Client: Which surface of the target does the binder cover?

Consultant: It covers an exposed strand edge and the neighbouring sheet and loops of a YolD-like family protein from Carnobacterium. The structures and binding effects here all come from models, so experiments might show otherwise.

Client: The target sequence is: MENYFAEKQTRAFNFLQKKLLVGNTKPSLKILPQMPENQIRFFLNQAYEQRKAIIIQINKTKHILNVNEQIGLLRYSPLDQNRAILESRKDNTVHMIALQDIRYIRLAD

The starting design, a 69-residue minibinder, is: MDDDVFYIKFYPIDDDGFERALRLFRQDDTFARILRRIRRRFGSGDLAIEFFRDDDGNAMIKIRRKKRQ

Predicted structure:
């Protein structure tokens, strides 16, 4: 009896793990440290000038535990702007991202 | 040819973020420059522009070529 109950709990845990894995195009995102605005502006401008693809981690809400990530190219200059315009090549989508909502920026490789 | 649709996606997904994104969009000529690039890709013709929210609540602009009658 008691082994059946413990085994039932293990199966529920494994089911939840499978659900979390299937429900994400990526495994859970690591929430990166908030970059200060001056670093965000500097990195955006460098990536634009060098035409390098970037990944932008975006705060989805005011809570720091909830983020999204988008990959693309900066098609328009971010200099002296309060936004990043990230162009995806895969799905004909332009992402309009306010600078105040950017958490972290890294190279896409 | 499957490239008759183009999207602009706004972040963050709350109402304050949408108004912020629209304000930023209007402050420079970005919309006109995006439309010019879309017209170059689609060729001549009128565009249909639709506003909606995706399943995650993000404000979206859908831009597609109107079909000739």
């Amino acid at each position: 009896m008691e082994n059946y109950f413990a085994e039932k709990q293990t199966r529920a845990f494994n089911f939840l793990q499978k659900k979390l894995l299937v429900g994400n195009t990526k495994p859970s995102l690591k929430i990166l440290p908030q970059m200060p605005e001056n670093q965000i502006r500097f990195f955006l401008n460098q990536a634009y000038e060098q035409r390098k693809a970037i990944i932008i981690q975006i705060n989805k809400t005011k809570h720091i535990l909830n983020v999204n990530e988008q990959i693309g190219l900066l098609r328009y200059s971010p200099l002296d702007q309060n936004r990043a315009i990230l162009e995806s090549r895969k799905d004909n989508t332009v992402h309009m991202i306010a600078l105040q909502d950017i958490r972290y920026i890294r190279l896409a490789d | 040819m499957d490239d008759d649709v183009f999207y602009i996606k706004f972040y963050p997904i709350d109402d304050d973020g949408f108004e912020r994104a629209l304000r930023l969009f209007r402050q420079d000529d970005t919309f006109a420059r995006i439309l010019r690039r879309i017209r170059r890709r689609f060729g001549s013709g009128d565009l249909a522009i639709e506003f909606f929210r995706d399943d995650d609540g993000n404000a979206m602009i859908k831009i597609r070529r109107k079909k000739r009658q």

How do they meet?

Consultant: The binder's first strand pairs with target Asn92, Val94 and Met96 through backbone hydrogen bonds, while its second helix lies against target Arg75, Tyr76 and Ile85.

Client: Take p.Tyr11Trp + p.Arg37Tyr. Binder Tyr11 packs against target Ile58, Gln70, His95 and Ile97, hydrogen bonding to Gln70 and His95. Binder Arg37 forms a salt bridge with target Glu87, beside the like-charged Arg75.

Consultant: Predicted binding is essentially unchanged, so the start remains the working design. Trp11 keeps the His95 bond and reaches target Asn68, but loses the Gln70 bond. Tyr37 sheds both the salt bridge and the repulsion. Gains and losses may cancel.

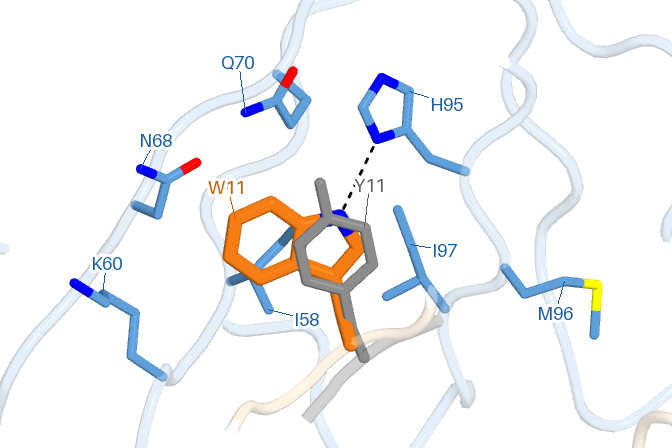
The p.Tyr11Trp site near target Ile58, Gln70, His95 and Ile97, with the old side chain gray, the new one orange and target residues blue. Here and below, any dashes link polar atoms that lie close in one sampled model; the text follows the consensus of the predictions, so the two can differ.

Client: And p.Asp3Asn + p.Ile13Ser? These binder loop residues only graze target Asn92 and Lys60, respectively.

Consultant: The pair is predicted to improve binding and becomes the working design. Both contacts stay marginal, so they don't explain the gain.

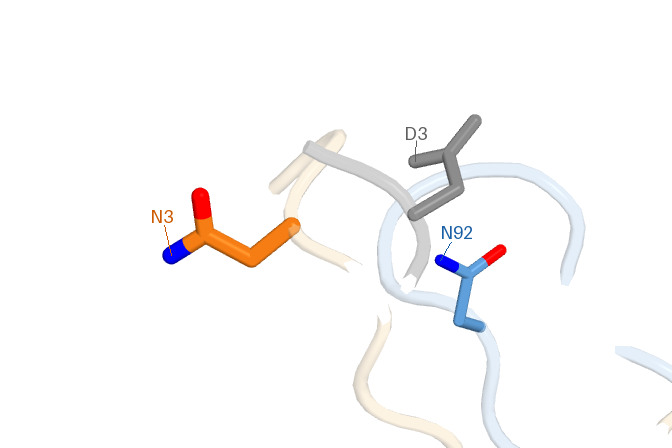
The p.Asp3Asn mutation beside target Asn92.

Client: What about p.Phe6Tyr + p.Ile8Val + p.Phe10Leu, in the first strand? Phe6 rests on target Asn92 and Val94, the other two on Met96.

Consultant: This variant is predicted to impair binding. Tyr6 and Leu10 keep their partners, but the shorter Val8 leaves Met96. That lost hydrophobic packing may outweigh a new salt bridge from binder Arg20 to target Asp101.

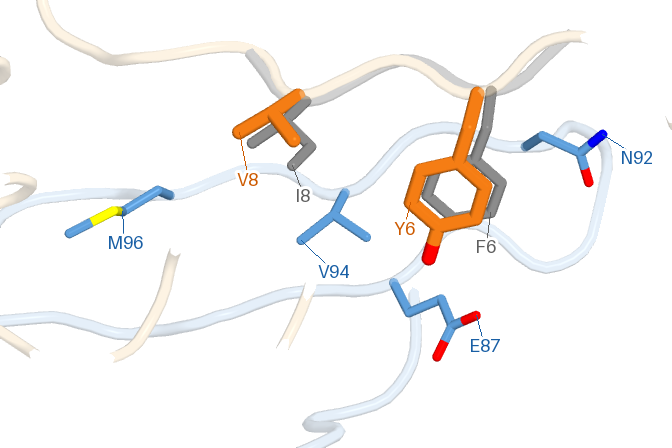
The p.Phe6Tyr and p.Ile8Val mutations with target Asn92, Val94 and Met96.

Client: How does p.Tyr7Gln + p.Phe31Asn fare? Tyr7 lies against target Thr93, while Phe31, in the second helix, has no lasting target contact.

Consultant: Binding is predicted to suffer. Gln7 keeps the strand pairing and adds a hydrogen bond to Thr93, but the binder shifts position. Losing either aromatic ring could be responsible, and Phe31 may support the binder's own fold.

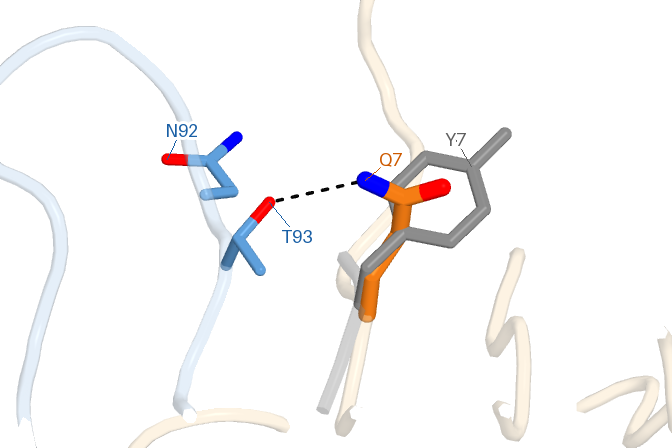
The p.Tyr7Gln mutation near target Asn92 and Thr93, with the old binder overlaid on the new pose.

Client: Consider p.Tyr11Leu + p.Pro12Arg + p.Arg41His. Tyr11 bonds to target Gln70 and His95, Pro12 touches Asp101, and Arg41 bonds to Asn92.

Consultant: The models predict impaired binding. Leu11 preserves the packing but cannot make side-chain hydrogen bonds, and His41 loses hold of the target. A salt bridge from Arg12 to Asp101 apparently fails to compensate.

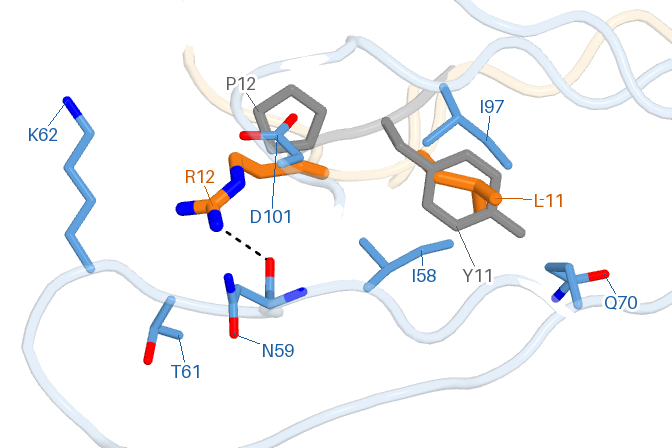
The p.Tyr11Leu and p.Pro12Arg mutations with target Ile58, Gln70, Ile97 and Asp101.

Client: What of p.Phe10Tyr + p.Tyr11Ala + p.Ile34Tyr? Phe10 contacts target Met96, Tyr11 the patch around Ile58 and His95, and Ile34 touches Tyr76.

Consultant: Together they are predicted to impair binding severely. Ala11 retains only its backbone pairing with Met96. The new tyrosines reach target Arg83 and Val94, but the binder moves, breaking the links from its Thr30 to Arg83 and its Arg37 to Glu87. Emptying the Tyr11 site is a plausible cause.

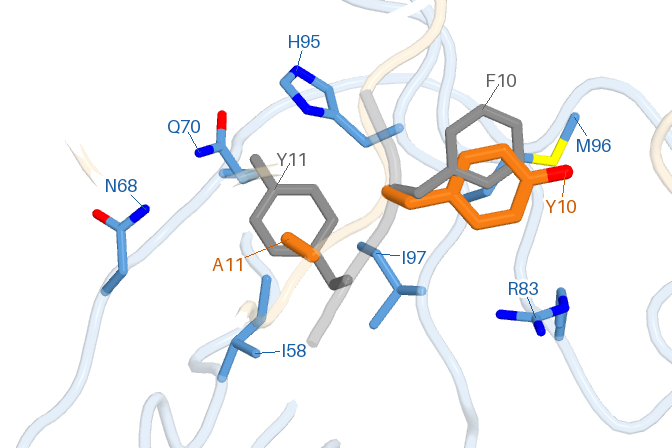
The p.Tyr11Ala and p.Phe10Tyr mutations among target Ile58, Arg83, His95 and Met96.

Client: And p.Tyr7Leu + p.Phe10His, where the old rings lie on target Thr93 and Met96?

Consultant: Predicted binding is heavily impaired. Both contacts survive, so the reason is unclear. Polar histidine may suit methionine poorly, or leucine may cover Thr93 less well.

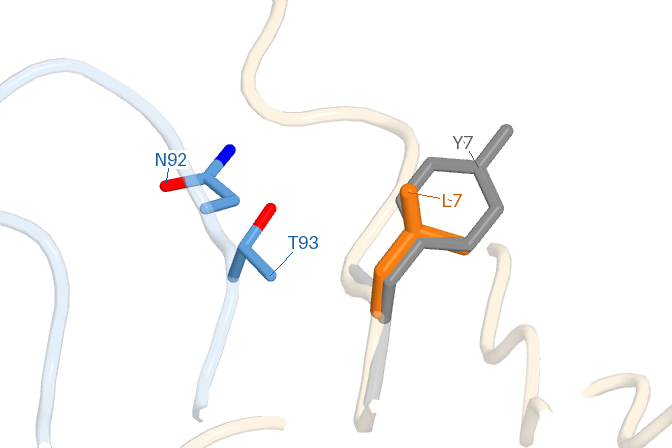
The p.Tyr7Leu mutation near target Asn92 and Thr93, with the old binder overlaid on the new pose.

Client: Take p.Ile8Ala + p.Tyr11Thr + p.Asp28Gln. Ile8 meets target Met96, Tyr11 bonds to Gln70 and His95, and Asp28, in a loop, forms a salt bridge with Arg83.

Consultant: These are predicted to impair binding. All those side-chain contacts disappear and the binder repositions. Thr11 finds hydrogen bonds to target Asp101 and the Ala98 backbone, seemingly too little to offset losses at three sites.

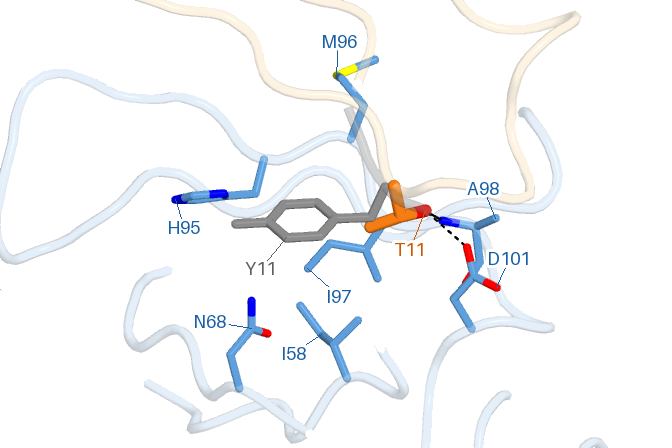
The p.Tyr11Thr mutation with target Ile58, Ile97, Ala98 and Asp101.

Client: How about p.Val5Ile + p.Thr30Met? Val5 bonds through its backbone to target Asn92. Thr30, in the second helix, touches Tyr76 and Ile85 and bonds to Arg83.

Consultant: Improved binding is predicted, and both mutations join the working design. Ile5 keeps the backbone bond. Met30 gives up the Arg83 bond but stays against Tyr76 and Ile85, whose nonpolar surfaces may prefer its long, flexible side chain. Either mutation could account for the gain.

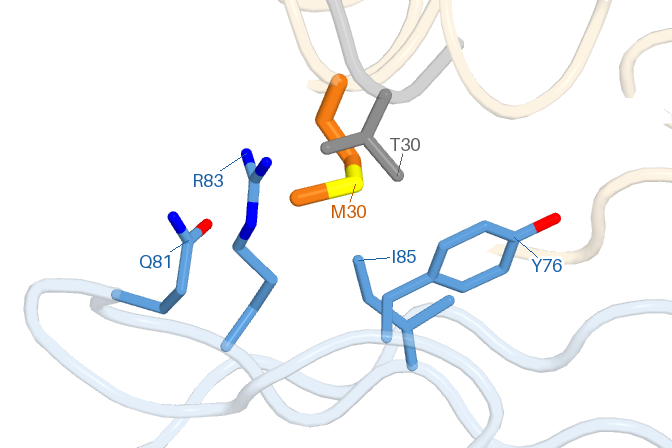
The p.Thr30Met mutation with target Tyr76, Arg83 and Ile85.

Client: What happens with p.Tyr7Met + p.Lys9Arg? Tyr7 covers target Thr93, and Lys9 pairs by its backbone with Val94 and Met96.

Consultant: The variant is predicted to impair binding sharply, although its unchanged contacts offer no explanation. Glutamine, leucine and methionine at position 7 all accompany losses, hinting that the ring matters, though none comes alone.

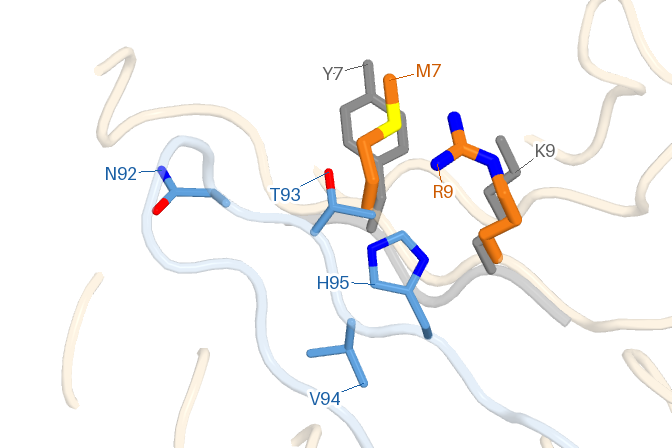
The p.Tyr7Met and p.Lys9Arg mutations along target Asn92, Thr93, Val94 and His95.

Client: And p.Tyr11Phe + p.Leu24Glu? Tyr11 bonds to target Gln70 and His95, while Leu24, in the first helix, leans on Met96.

Consultant: They are expected to impair binding. Phe11 packs like tyrosine but, lacking the hydroxyl, loses both bonds. Glu24 leaves Met96 and merely brushes target Arg83. Either the missing hydroxyl or a charge beside a nonpolar patch could be costly.

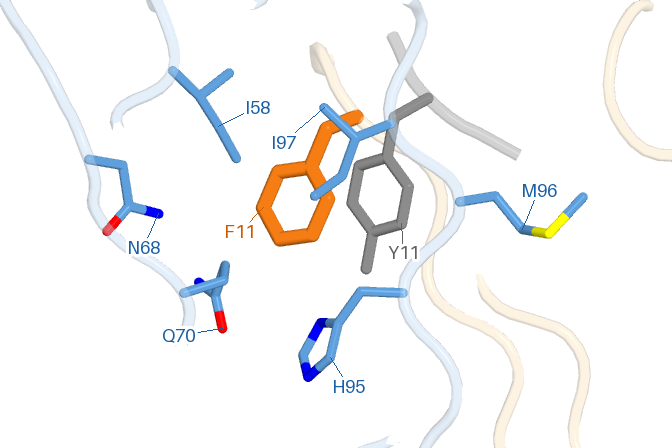
The p.Tyr11Phe mutation with target Ile58, Gln70, His95 and Ile97.

Client: Consider p.Leu24Met + p.Arg37Tyr. Leu24 touches target Met96, and Arg37 bridges to Glu87 beside Arg75.

Consultant: Here the models predict greatly impaired binding. Met24 extends to target Arg83 and Ala98, and Tyr37 hydrogen bonds to Glu87, so contacts hardly explain it. Tyr37 also appears in the neutral variant with Trp11, which casts some suspicion on Met24, though the backgrounds differ.

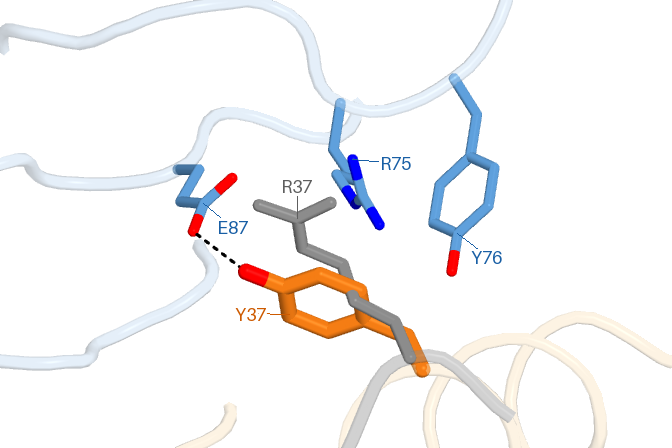
The p.Arg37Tyr mutation with target Arg75, Tyr76 and Glu87.

Client: What about p.Phe6Leu + p.Arg33Lys? Phe6 rests on target Asn92 and Val94, and Arg33 just skims Tyr76.

Consultant: The prediction is impaired binding. Lys33 is as peripheral as the arginine, while Leu6 scarcely reaches either partner, suggesting that position 6 needs a ring's reach.

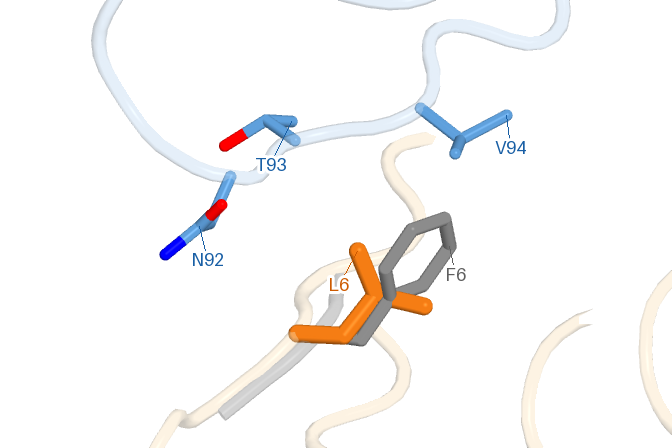
The p.Phe6Leu mutation near target Asn92 and Val94, with the old binder overlaid on the new pose.

Client: Take p.Phe6Tyr + p.Phe10Ile + p.Arg37Asp. Phe6 contacts target Asn92 and Val94, Phe10 contacts Met96, and Arg37 lies close to Arg75 while bridging to Glu87.

Consultant: This combination is predicted to improve binding, and all three enter the working design. Asp37 loses the bridge but removes the like-charge pairing and hydrogen bonds to target Tyr76. Tyr6 stays on Asn92, Ile10 stays on Met96, and binder Ile8 gains Val94, although binder Arg41 releases Asn92. An acid near Arg75 and a strand-favoring isoleucine could both help, but neither is isolated.

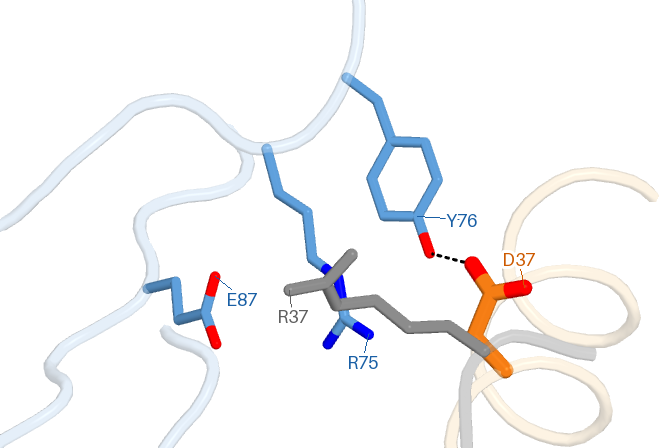
The p.Arg37Asp mutation with target Arg75, Tyr76 and Glu87.

Client: And p.Lys9Val + p.Asn58Tyr? Binder Lys9 pairs with target Val94 and Met96, while binder Asn58, in the third strand, makes no consistent contact.

Consultant: Modelled binding is impaired. Val9 maintains the pairing, and Tyr58 only grazes target Lys60 and Asn68. The binder shifts and its Ile8 slips off Val94, which may contribute.

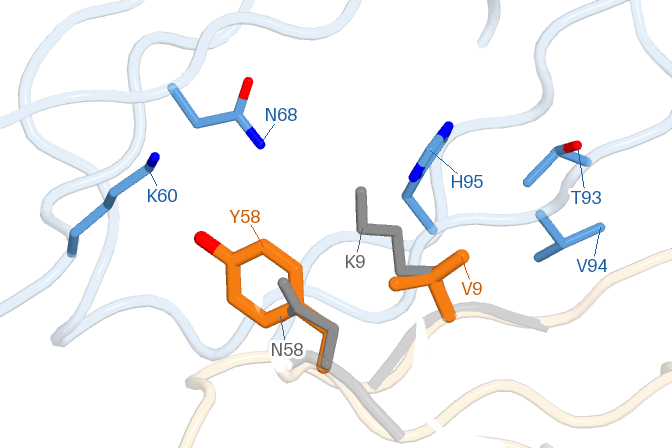
The p.Lys9Val and p.Asn58Tyr mutations near target Lys60, Asn68 and Val94, with the old binder overlaid on the new pose.

Client: How does p.Tyr11Ile + p.Pro12Asp do? Tyr11 bonds to target Gln70 and His95, and Pro12 sits against Asp101.

Consultant: It is predicted to impair binding. Ile11 still touches target Ile58 and Ile97 but loses both bonds. Asp12 bonds to target Gln100, yet puts a negative charge beside Asp101. Binder Ile8 and Ile10 also lose packing, and new polar contacts from the following loop apparently cannot compensate.

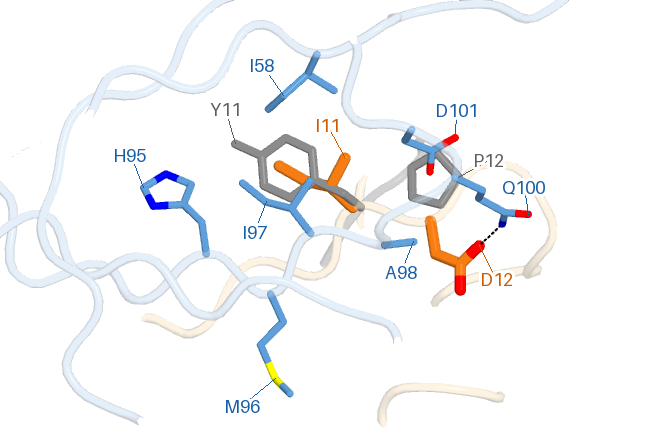
The p.Tyr11Ile and p.Pro12Asp mutations with target Ile58, Ile97, Gln100 and Asp101.

Client: What of p.Lys9Val + p.Phe25Tyr + p.Asn58Tyr? Lys9 makes its backbone pairing, while binder Phe25, in the first helix, and Asn58 have no stable target contact.

Consultant: Binding is again predicted to be impaired, so adding Tyr25, which stays off the target, does not rescue the other two. Val9 now touches target His95, but binder Ile8 once more loses Val94, a possible shared cause.

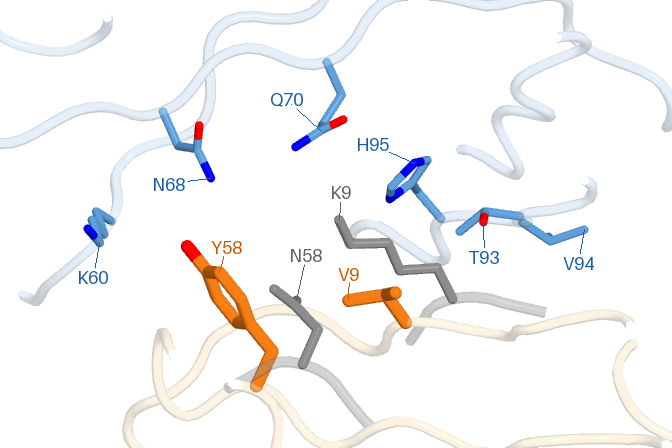
The p.Lys9Val and p.Asn58Tyr mutations with target Lys60, Asn68, Val94 and His95.

Client: Consider p.Tyr11Ile + p.Gln27Lys. Tyr11 bonds to target Gln70 and His95, while Gln27, in the first helix, has no regular partner.

Consultant: The pair is predicted to impair binding substantially. Ile11 packs into the site without those bonds, and Lys27 finds no partner. Binder Ile8 and Leu24 lose Val94 and Met96, respectively, so the damage seems to spread beyond position 11.

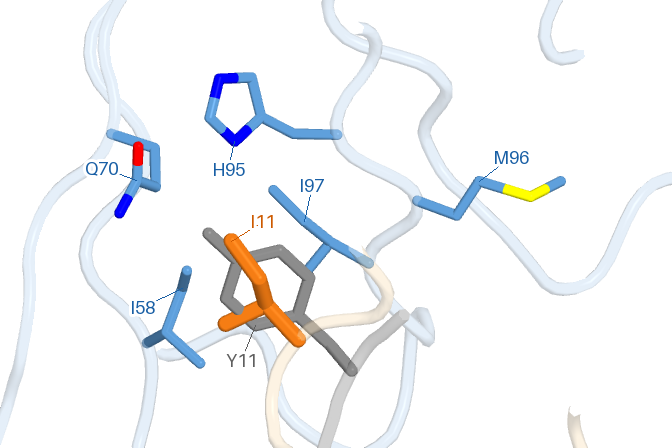
The p.Tyr11Ile mutation with target Ile58, Gln70, His95 and Ile97.

Client: And p.Leu24Asn + p.Met30Leu? Leu24 rests on target Met96, and Met30 on Tyr76 and Ile85.

Consultant: The models expect these to impair binding. Asn24 leaves the target, and Leu30 trades Tyr76 for Gln81 and Arg83. Binder Ile8 and Ile10 also come off Met96, and although binder Phe31 moves in, the hydrophobic cluster is probably weakened.

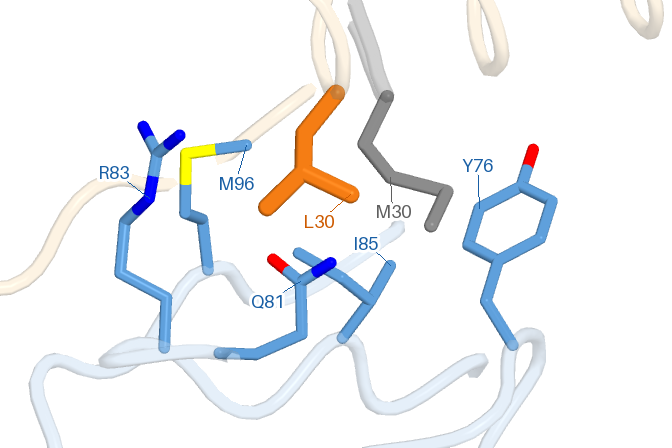
The p.Met30Leu mutation with target Tyr76, Gln81, Arg83 and Ile85.

Client: Which design comes out best?

Consultant: The working design, carrying p.Asp3Asn + p.Val5Ile + p.Phe6Tyr + p.Phe10Ile + p.Ile13Ser + p.Thr30Met + p.Arg37Asp. It is predicted to bind far better than the start, with a confidently modelled interface.

Its sequence is: MDNDIYYIKIYPSDDDGFERALRLFRQDDMFARILRDIRRRFGSGDLAIEFFRDDDGNAMIKIRRKKRQ

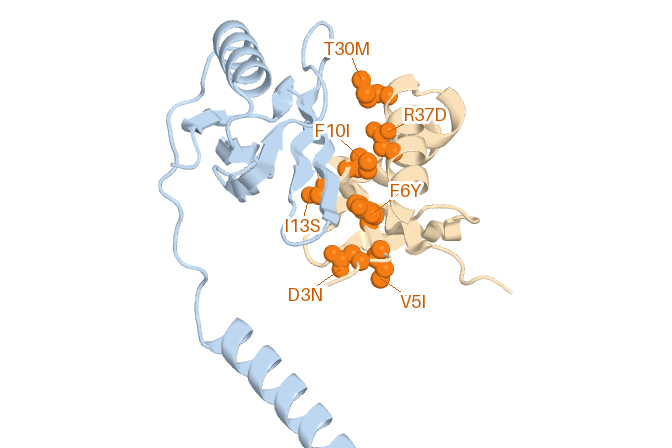
The final complex, with the target pale blue, the binder pale orange and side chains that differ from the start as orange spheres.

Client: So what does this target want from a binder?

Consultant: The predictions favor a strand paired with target Asn92, Val94 and Met96, carrying aromatic rings at binder positions 6 and 7. Position 11 suits a large ring that can hydrogen bond: tyrosine covers target Ile58 and Ile97 while bonding to Gln70 and His95, and tryptophan appears tolerated. Target Met96 is best surrounded by binder Ile8, Ile10 and Leu24. Elsewhere, the favored design sets binder Met30 on target Tyr76 and Ile85, Asp28 against Arg83, and Asp37 bonded to Tyr76.

The predictions discourage small or aliphatic residues at 11, shortening Ile8, polar residues against target Met96, and an acid at 12 beside target Asp101. Since every variant combines mutations, each preference remains an inference.